Mutating a minibinder against HesB

The surface covered by this 79-residue minibinder consists of several beta strands, part of a helix and nearby loops on HesB, an Fe-S cluster assembly protein from Amycolatopsis.

Target sequence: MFTITESAAEAINQLTAAQDVQVRGGLRMTLSGLPEDGAALSVEITSHPAPGDDVVDAAGTQVFLARETRVRLADKILDARKDVNGHFTFLVANPQ

Starting binder: ELNSPWKEYTKEELEKLGFKKAKARRRIAELNGKKILFLSIVFSPDITDEEIEENIKIVEKLAEEYKDEVDRVVVLKFQ

Predicted structure:
């Protein structure tokens, strides 16, 4: 199951609030490319999910996974931190 | 919503910047008049923790180069 940490949920909540889309918005994630060629992970802040997205709800925030992305992230964790300059860093990785 | 396409850093650019065992790309997106730079880094499976830390420092420098062009920077690391 794709897991969103509390820190990642807070980061998404702050990003959606900063973009004035907190009510229905979320972090949309798309994973493209073949695993053997190095998968390319795309993210964006959107005001709503796209048709066919999987919606993952965590701690009052939302992550939208494009169709095939859910399967390919199935056991990964989305984590995040914020540095002293206010930059958010998200990490998608296997569980420890 | 106004999104530019992802733009890949070339191998030559990555070498000049000092990245190790990684691919990188960037995109500027705009939503509700606010711009976000997304910096995406994908690491090779054999990368070491020390190499990851070196790459992160380079990403932070790149993010600072955009601070006056965008409202926010979001870094994405995929392993």
């Amino acid at each position: 199951m794709f897991t969103i940490t509390e820190s990642a949920a807070e980061a998404i909540n702050q990003l959606t609030a900063a973009q004035d889309v907190q009510v229905r918005g979320g972090l949309r994630m798309t994973l493209s490319g073949l695993p053997e060629d190095g998968a390319a992970l795309s993210v964006e802040i959107t005001s709503h999910p796209a048709p066919g997205d999987d919606v993952v709800d965590a701690a009052g925030t939302q992550v939208f996974l494009a169709r095939e992305t859910r399967v390919r992230l199935a056991d990964k964790i989305l984590d995040a931190r914020k540095d002293v300059n206010g930059h958010f860093t998200f990490l998608v990785a296997n569980p420890q | 919503e106004l999104n530019s396409p992802w733009k890949e850093y070339t191998k030559e650019e990555l070498e000049k910047l000092g990245f190790k065992k990684a691919k990188a790309r960037r995109r500027i997106a705009e939503l509700n008049g606010k711009k976000i730079l997304f910096l995406s880094i994908v690491f090779s499976p054999d990368i070491t923790d020390e190499e990851i830390e070196e790459n992160i420092k380079i990403v932070e420098k790149l993010a600072e180069e955009y601070k006056d062009e965008v409202d926010r920077v979001v870094v994405l690391k995929f392993q």

All structures here are computed, and whether a change raises or lowers binding is a prediction that no experiment has checked. Each trial mutates the binder and is compared with the baseline, the best design so far.

Q: What does L31R/R72P do to the starting design?

A: Computed binding goes down sharply. Binder L31, in the first strand, lies against target Q19, V21, I45 and T46. Arginine keeps Q19 and hydrogen-bonds to the I45 backbone, but gives up the other packing. In the third strand, P72 still meets target L15 and F88. A charge on a largely nonpolar patch may be costly, as may proline in a strand.

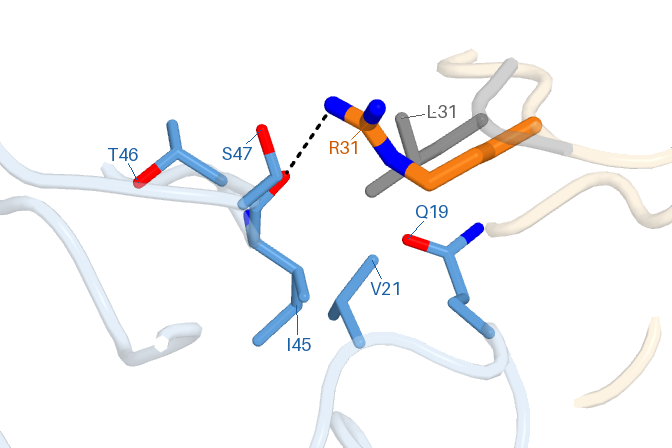
L31R beside target Q19, V21, I45 and T46, with the old side chain gray, the new one orange and target residues blue. These views use one predicted model apiece and draw its polar contacts as dashes; only those that persist from model to model count as bonds in the text.

Q: How does N3R/K34S compare?

A: Predicted affinity is about the same. At binder loop position 3, a hydrogen bond to target E44 becomes a salt bridge. In the second strand, S34 hydrogen-bonds to target Q19 but lacks the lysine's links to target A18 and D20. The gain and loss may cancel, or both may matter little.

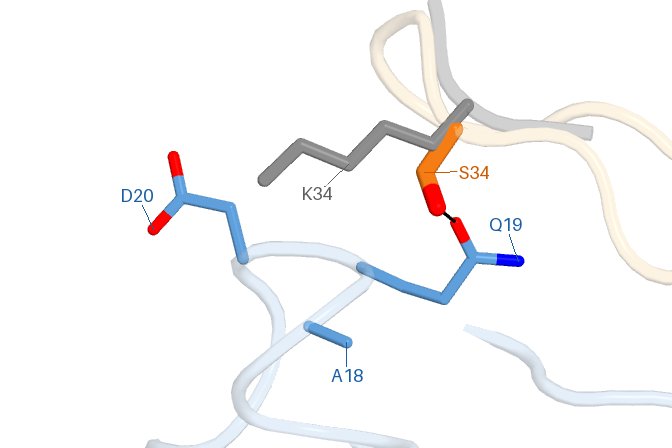
K34S with target A18, Q19 and D20.

Q: What follows from K34N/K77V?

A: Computed binding holds steady. Binder N34 keeps the hydrogen bond to the target A18 backbone but not the salt bridge to D20. In the third strand, V77 removes a positive charge near target R81 and loses contact with T89, while its backbone stays paired with target F90 and V92. Neither lysine appears essential.

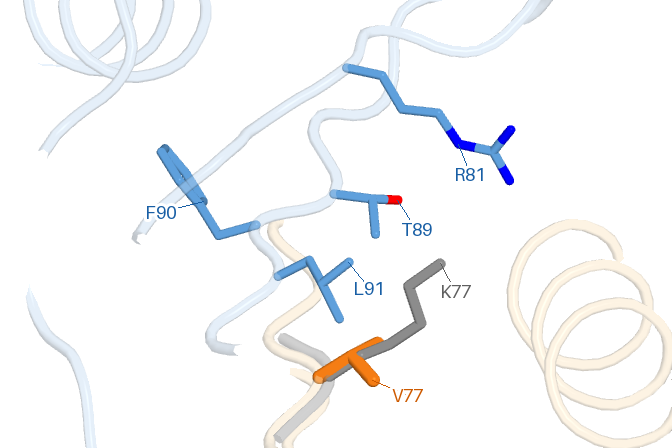
K77V with target R81, T89, F90 and L91.

Q: How does E1T/L31M/N32E/L76V fare?

A: Predicted affinity decreases steeply. Binder M31 misses target I45, and E32 loses the asparagine's loop hydrogen bond to the target Q19 backbone. In the third strand, V76 keeps target L41 and V43 but not F90. Binder position 1 hardly engages either way. With several contacts lost together, no one mutation can be blamed.

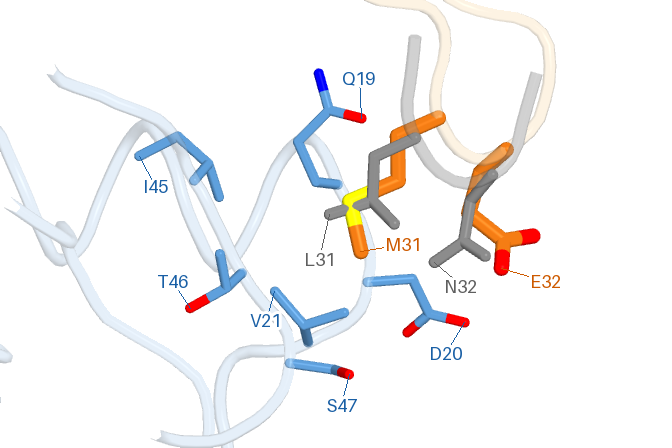
L31M/N32E with target Q19, D20, V21, I45 and T46.

Q: What happens with K34R/R72F?

A: There is no clear change in computed binding. Binder R34 only grazes target A18 and Q19, while F72 rests on A18 in place of target L15 and F88. The lysine's polar contacts again look dispensable.

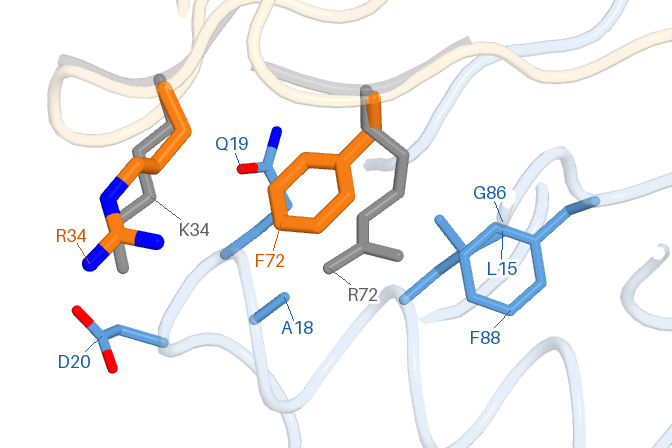
K34R/R72F with target L15, A18, Q19, D20 and F88.

Q: What is the effect of L31H/L76N?

A: Computed binding goes far down, and the binder cannot be placed reliably. Binder L31 had covered the patch around target V21 and I45, and L76 had met target L41, V43 and F90. Polar replacements plausibly suit these surfaces poorly, though no new contacts can be read.

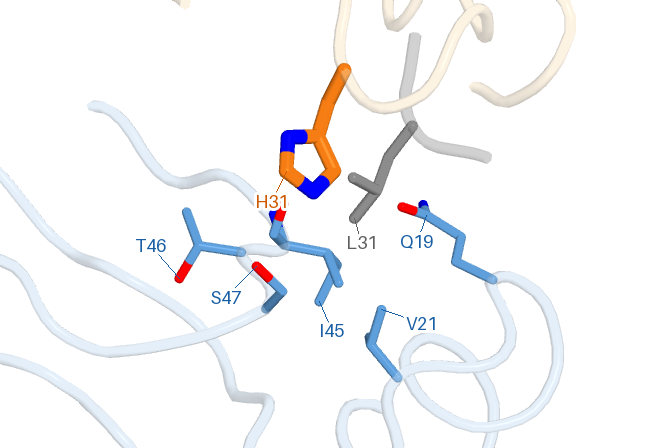
L31H with target Q19, V21, I45 and T46.

Q: Where does L31K/V73I lead?

A: Predicted affinity decreases. Binder K31 retains only target Q19, whereas I73, in the third strand, preserves the valine's contact with target H87 and backbone pairing with F88. That points toward the lost leucine. Every replacement at binder position 31 has accompanied a decline, although none is tested alone.

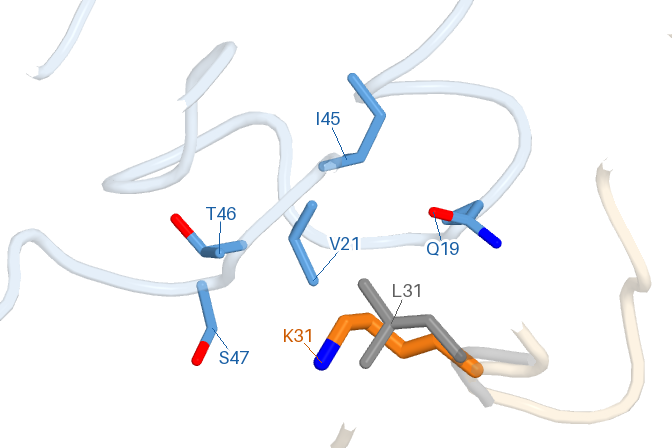
L31K with target Q19, V21, I45 and T46.

Q: What comes of R27M/L76Y?

A: A large decrease in predicted affinity follows, with no dependable model of the complex. Methionine cannot make the side-chain hydrogen bond that binder R27, in the first strand, gave the target V43 backbone. Tyrosine may also be too bulky for the leucine's place against target L41, V43 and F90.

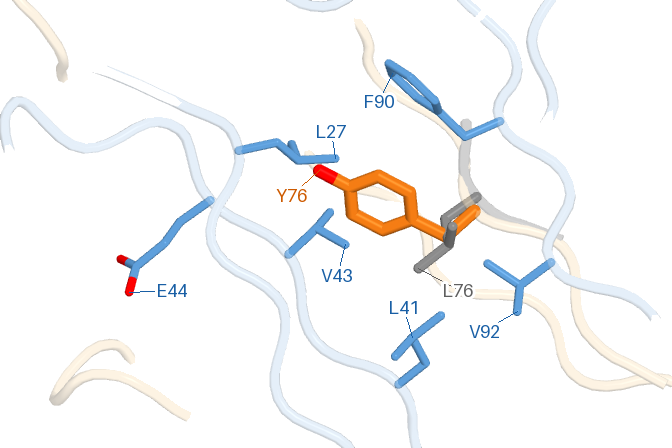
L76Y, overlaid on the baseline's pose, with target L41, V43 and F90.

Q: And R25F/V75A?

A: Computed binding goes down heavily, and the binder's position becomes uncertain. Binder R25, in the first strand, had hydrogen-bonded to the target L41 backbone, which a phenyl ring cannot do. Binder V75 had leaned on target T89 while pairing with F88 and F90. Alanine can still pair through its backbone, so R25F is the likelier culprit.

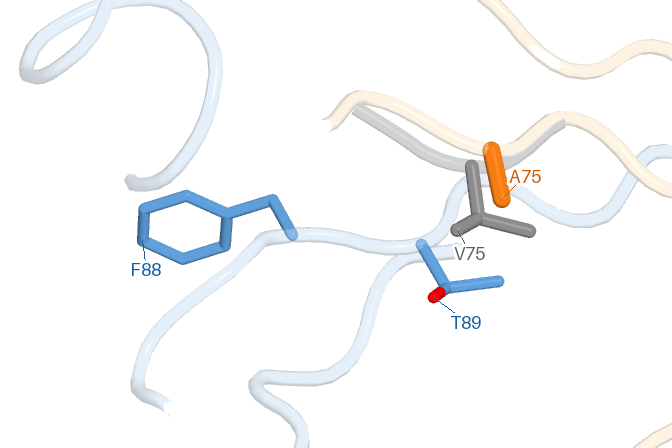
V75A with target F88 and T89.

Q: What does R25Q/N32L/V74I/L76R bring?

A: Predicted affinity decreases greatly, leaving no trustworthy pose. The mutations alter the binder's hydrogen-bond donors to the target L41 and Q19 backbones and enlarge V74, which sat against target L15 and F90. They also put a charge at binder position 76, facing nonpolar target L41, V43 and F90. That looks unfavorable, but the effects cannot be separated.

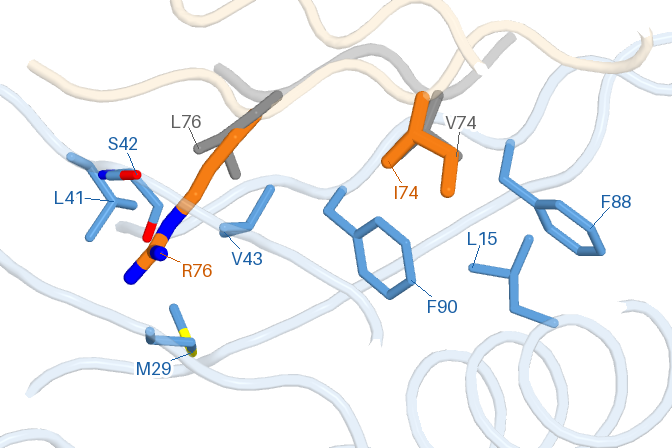
L76R/V74I, overlaid on the baseline's pose, with target L15, L41, V43 and F90.

Q: How does V75A/K77I perform?

A: Computed binding goes up, and this becomes the baseline. Binder A75 keeps the valine's contacts with target F88, T89 and F90. Binder I77 preserves the backbone pairing and the packing against target T89 and L91, without a positive charge near R81. Relief of repulsion may help, although K77V also removed that charge without a gain. Alanine's tolerance here strengthens the earlier suspicion of R25F.

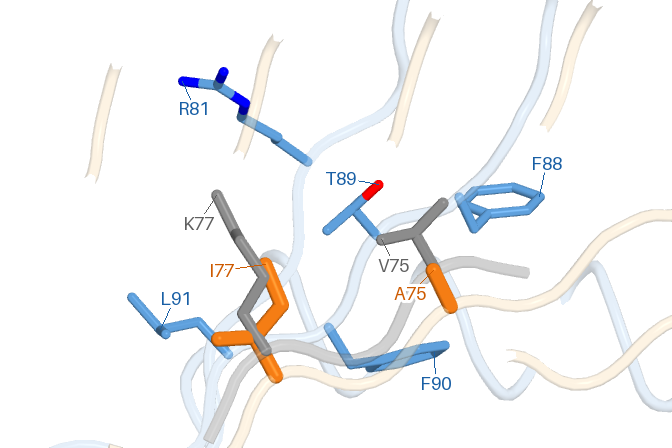
K77I/V75A with target R81, F88, T89, F90 and L91.

Q: What does K34E/E64G do?

A: Predicted affinity decreases. Binder E34 hydrogen-bonds to target Q19 but drops the link to A18 and brings a negative charge to the neighborhood of target D20. In the binder's second helix, G64 gives up the glutamate's hydrogen bonds to target N85 and H87, and glycine may also loosen the helix. Earlier tolerance at position 34 makes E64G suspect, but none of those replacements was acidic.

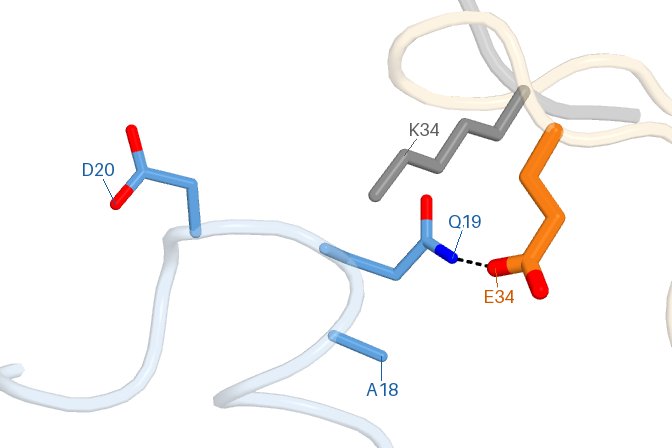
K34E with target A18, Q19 and D20.

Q: How does K23R/N32H turn out?

A: Computed binding goes down. In the first strand, binder K23 hydrogen-bonds to the target D37 backbone, whereas arginine merely brushes G38. Binder H32 keeps the bond to the target Q19 backbone and adds one to D20. The lysine's lost link may outweigh that addition, though binder E64 also loses its bond to target H87.

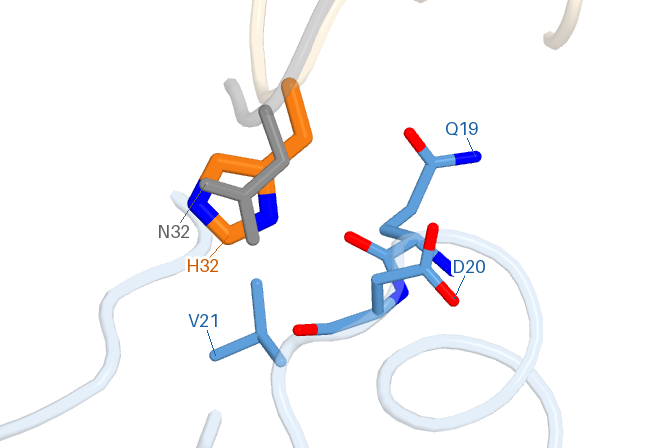
N32H with target Q19, D20 and V21.

Q: What results from A29S/S40T/V73I/A75V?

A: Predicted affinity increases, and all four mutations are carried forward. Binder I73 settles against target H87, which valine scarcely reaches in the baseline, and the restored V75 makes the same contacts as alanine. In the first strand, position 29 stays out of steady contact, and in the second, T40 loses the serine's hydrogen bond to the target L41 backbone. Elsewhere, binder W6 and R27 regain hydrogen bonds to target S42 and V43. These mixed changes do not single out a cause.

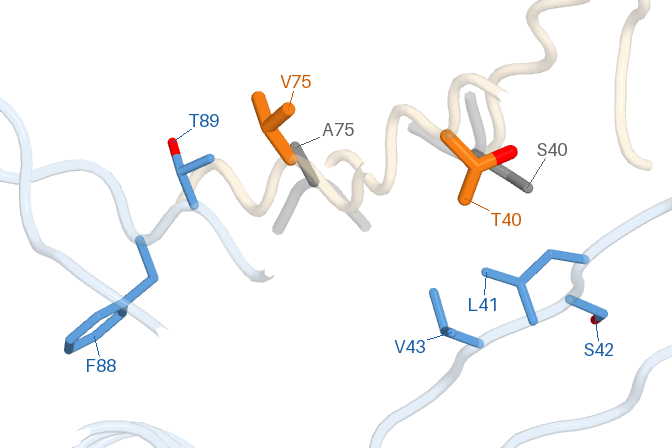
A75V/S40T with target L41, V43, F88 and T89.

Q: What about K23M/E60D/L76A/I77E?

A: Computed binding goes down. Binder M23 loses the bond to the target D37 backbone. In the second helix, D60 loses a salt bridge to target R81 while staying near the like-charged D83. Binder A76 meets target V43 instead of L41 and F90, and E77 lets go of target L91. Any of these losses could contribute.

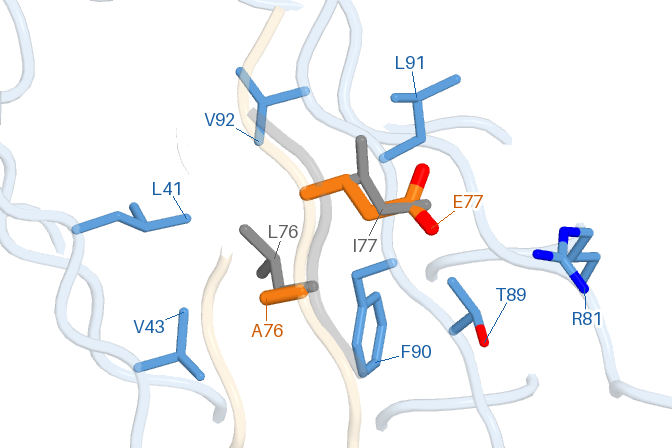
I77E/L76A with target L41, V43, R81, F90 and L91.

Q: What is the outcome of F38H/I73A?

A: Predicted affinity decreases sharply. Binder F38, in the second strand, lies across target V43 and E44. Histidine keeps E44 but exchanges the V43 packing for a hydrogen bond to its backbone. Binder A73 still touches target H87, while W6 and K23 lose their hydrogen bonds to the target. The polar ring may be a poor substitute for nonpolar cover, though I73A could share the blame.

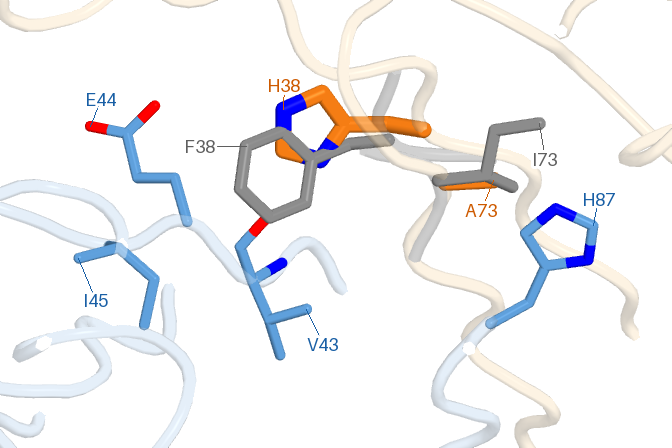
F38H/I73A with target V43, E44 and H87.

Q: What changes with E1M/I77H?

A: Computed binding is essentially unchanged. The binder's first residue goes from marginal contact with target S47 to no steady contact. Binder H77 stops packing against target T89 and L91 but stays paired with F90 and V92, suggesting that the backbone matters more here than side-chain packing.

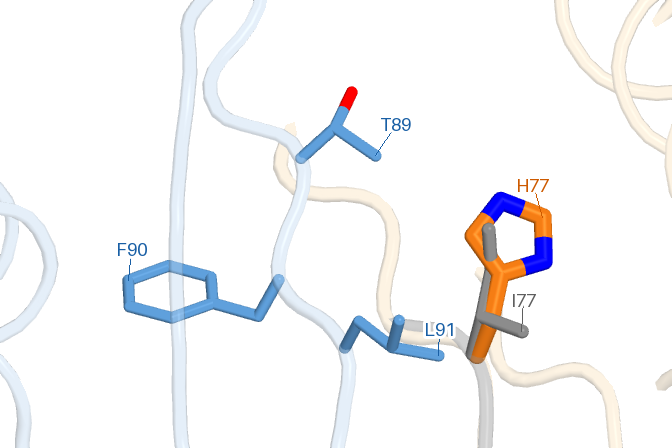
I77H with target T89, F90 and L91.

Q: How does V75M/Q79V compare?

A: Predicted affinity decreases. Binder M75 keeps the valine's contacts with target F88, T89 and F90. At the binder's C-terminus, V79 retains backbone bonds to target K76 and V92 but loses the glutamine's packing against target L91 and A93. Binder R27 and E60 also lose polar links, so the cost may be partly indirect.

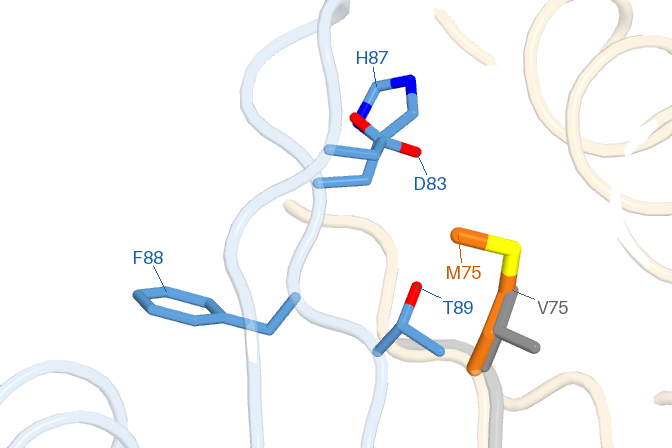
V75M with target D83, H87, F88 and T89.

Q: What does L76V/I77A do?

A: Computed binding goes up, making this the new baseline. Binder V76 touches target V43 as well as L41 and F90, while A77 keeps only its backbone pairing with target F90 and V92. Binder R25 gains hydrogen bonds to the target L41 backbone and S42. Smaller side chains may let the strands fit better, but L76V also appeared in an earlier steep decline, so the surrounding sequence seems to matter.

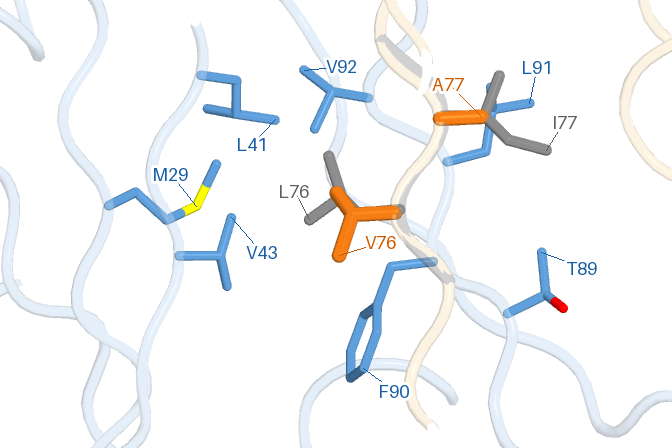
L76V/I77A with target L41, V43, T89, F90, L91 and V92.

That design is the overall best. It differs from the start by A29S/S40T/V73I/L76V/K77A, and its predicted affinity is far higher, with a confidently modelled interface.

Final binder: ELNSPWKEYTKEELEKLGFKKAKARRRISELNGKKILFLTIVFSPDITDEEIEENIKIVEKLAEEYKDEVDRIVVVAFQ

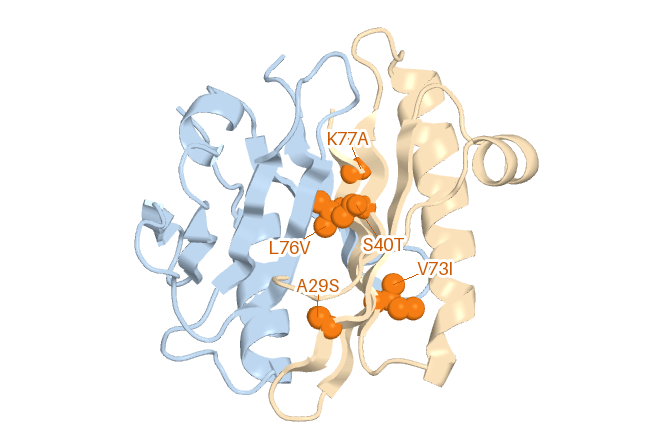
The whole final complex, with the target pale blue, the binder pale orange and side chains that differ from the start as orange spheres.

The predictions favor a binder whose third strand pairs with target F88, F90 and V92 through the backbones of positions 75, 77 and 79. Valine or alanine suits binder position 75, and position 77 accepts varied uncharged side chains, including alanine. Nonpolar residues appear to carry the packing: binder L31 against target V21 and I45, F38 against target V43, V74 against target L15 and F90, and valine or leucine at 76 against target L41, V43 and F90. Around them, the favored design keeps hydrogen bonds from binder K23 and R25 to the target D37 and L41 backbones, and from binder E64 to target N85 and H87.

Binder positions 1, 3 and 34 look more forgiving, apart from a possible penalty for an acid at 34. The predictions argue against replacing binder K23, R25 or L31, putting histidine at 38, or placing polar, charged or bulky aromatic side chains at 76. Because the mutations come in groups, each of these preferences remains an inference.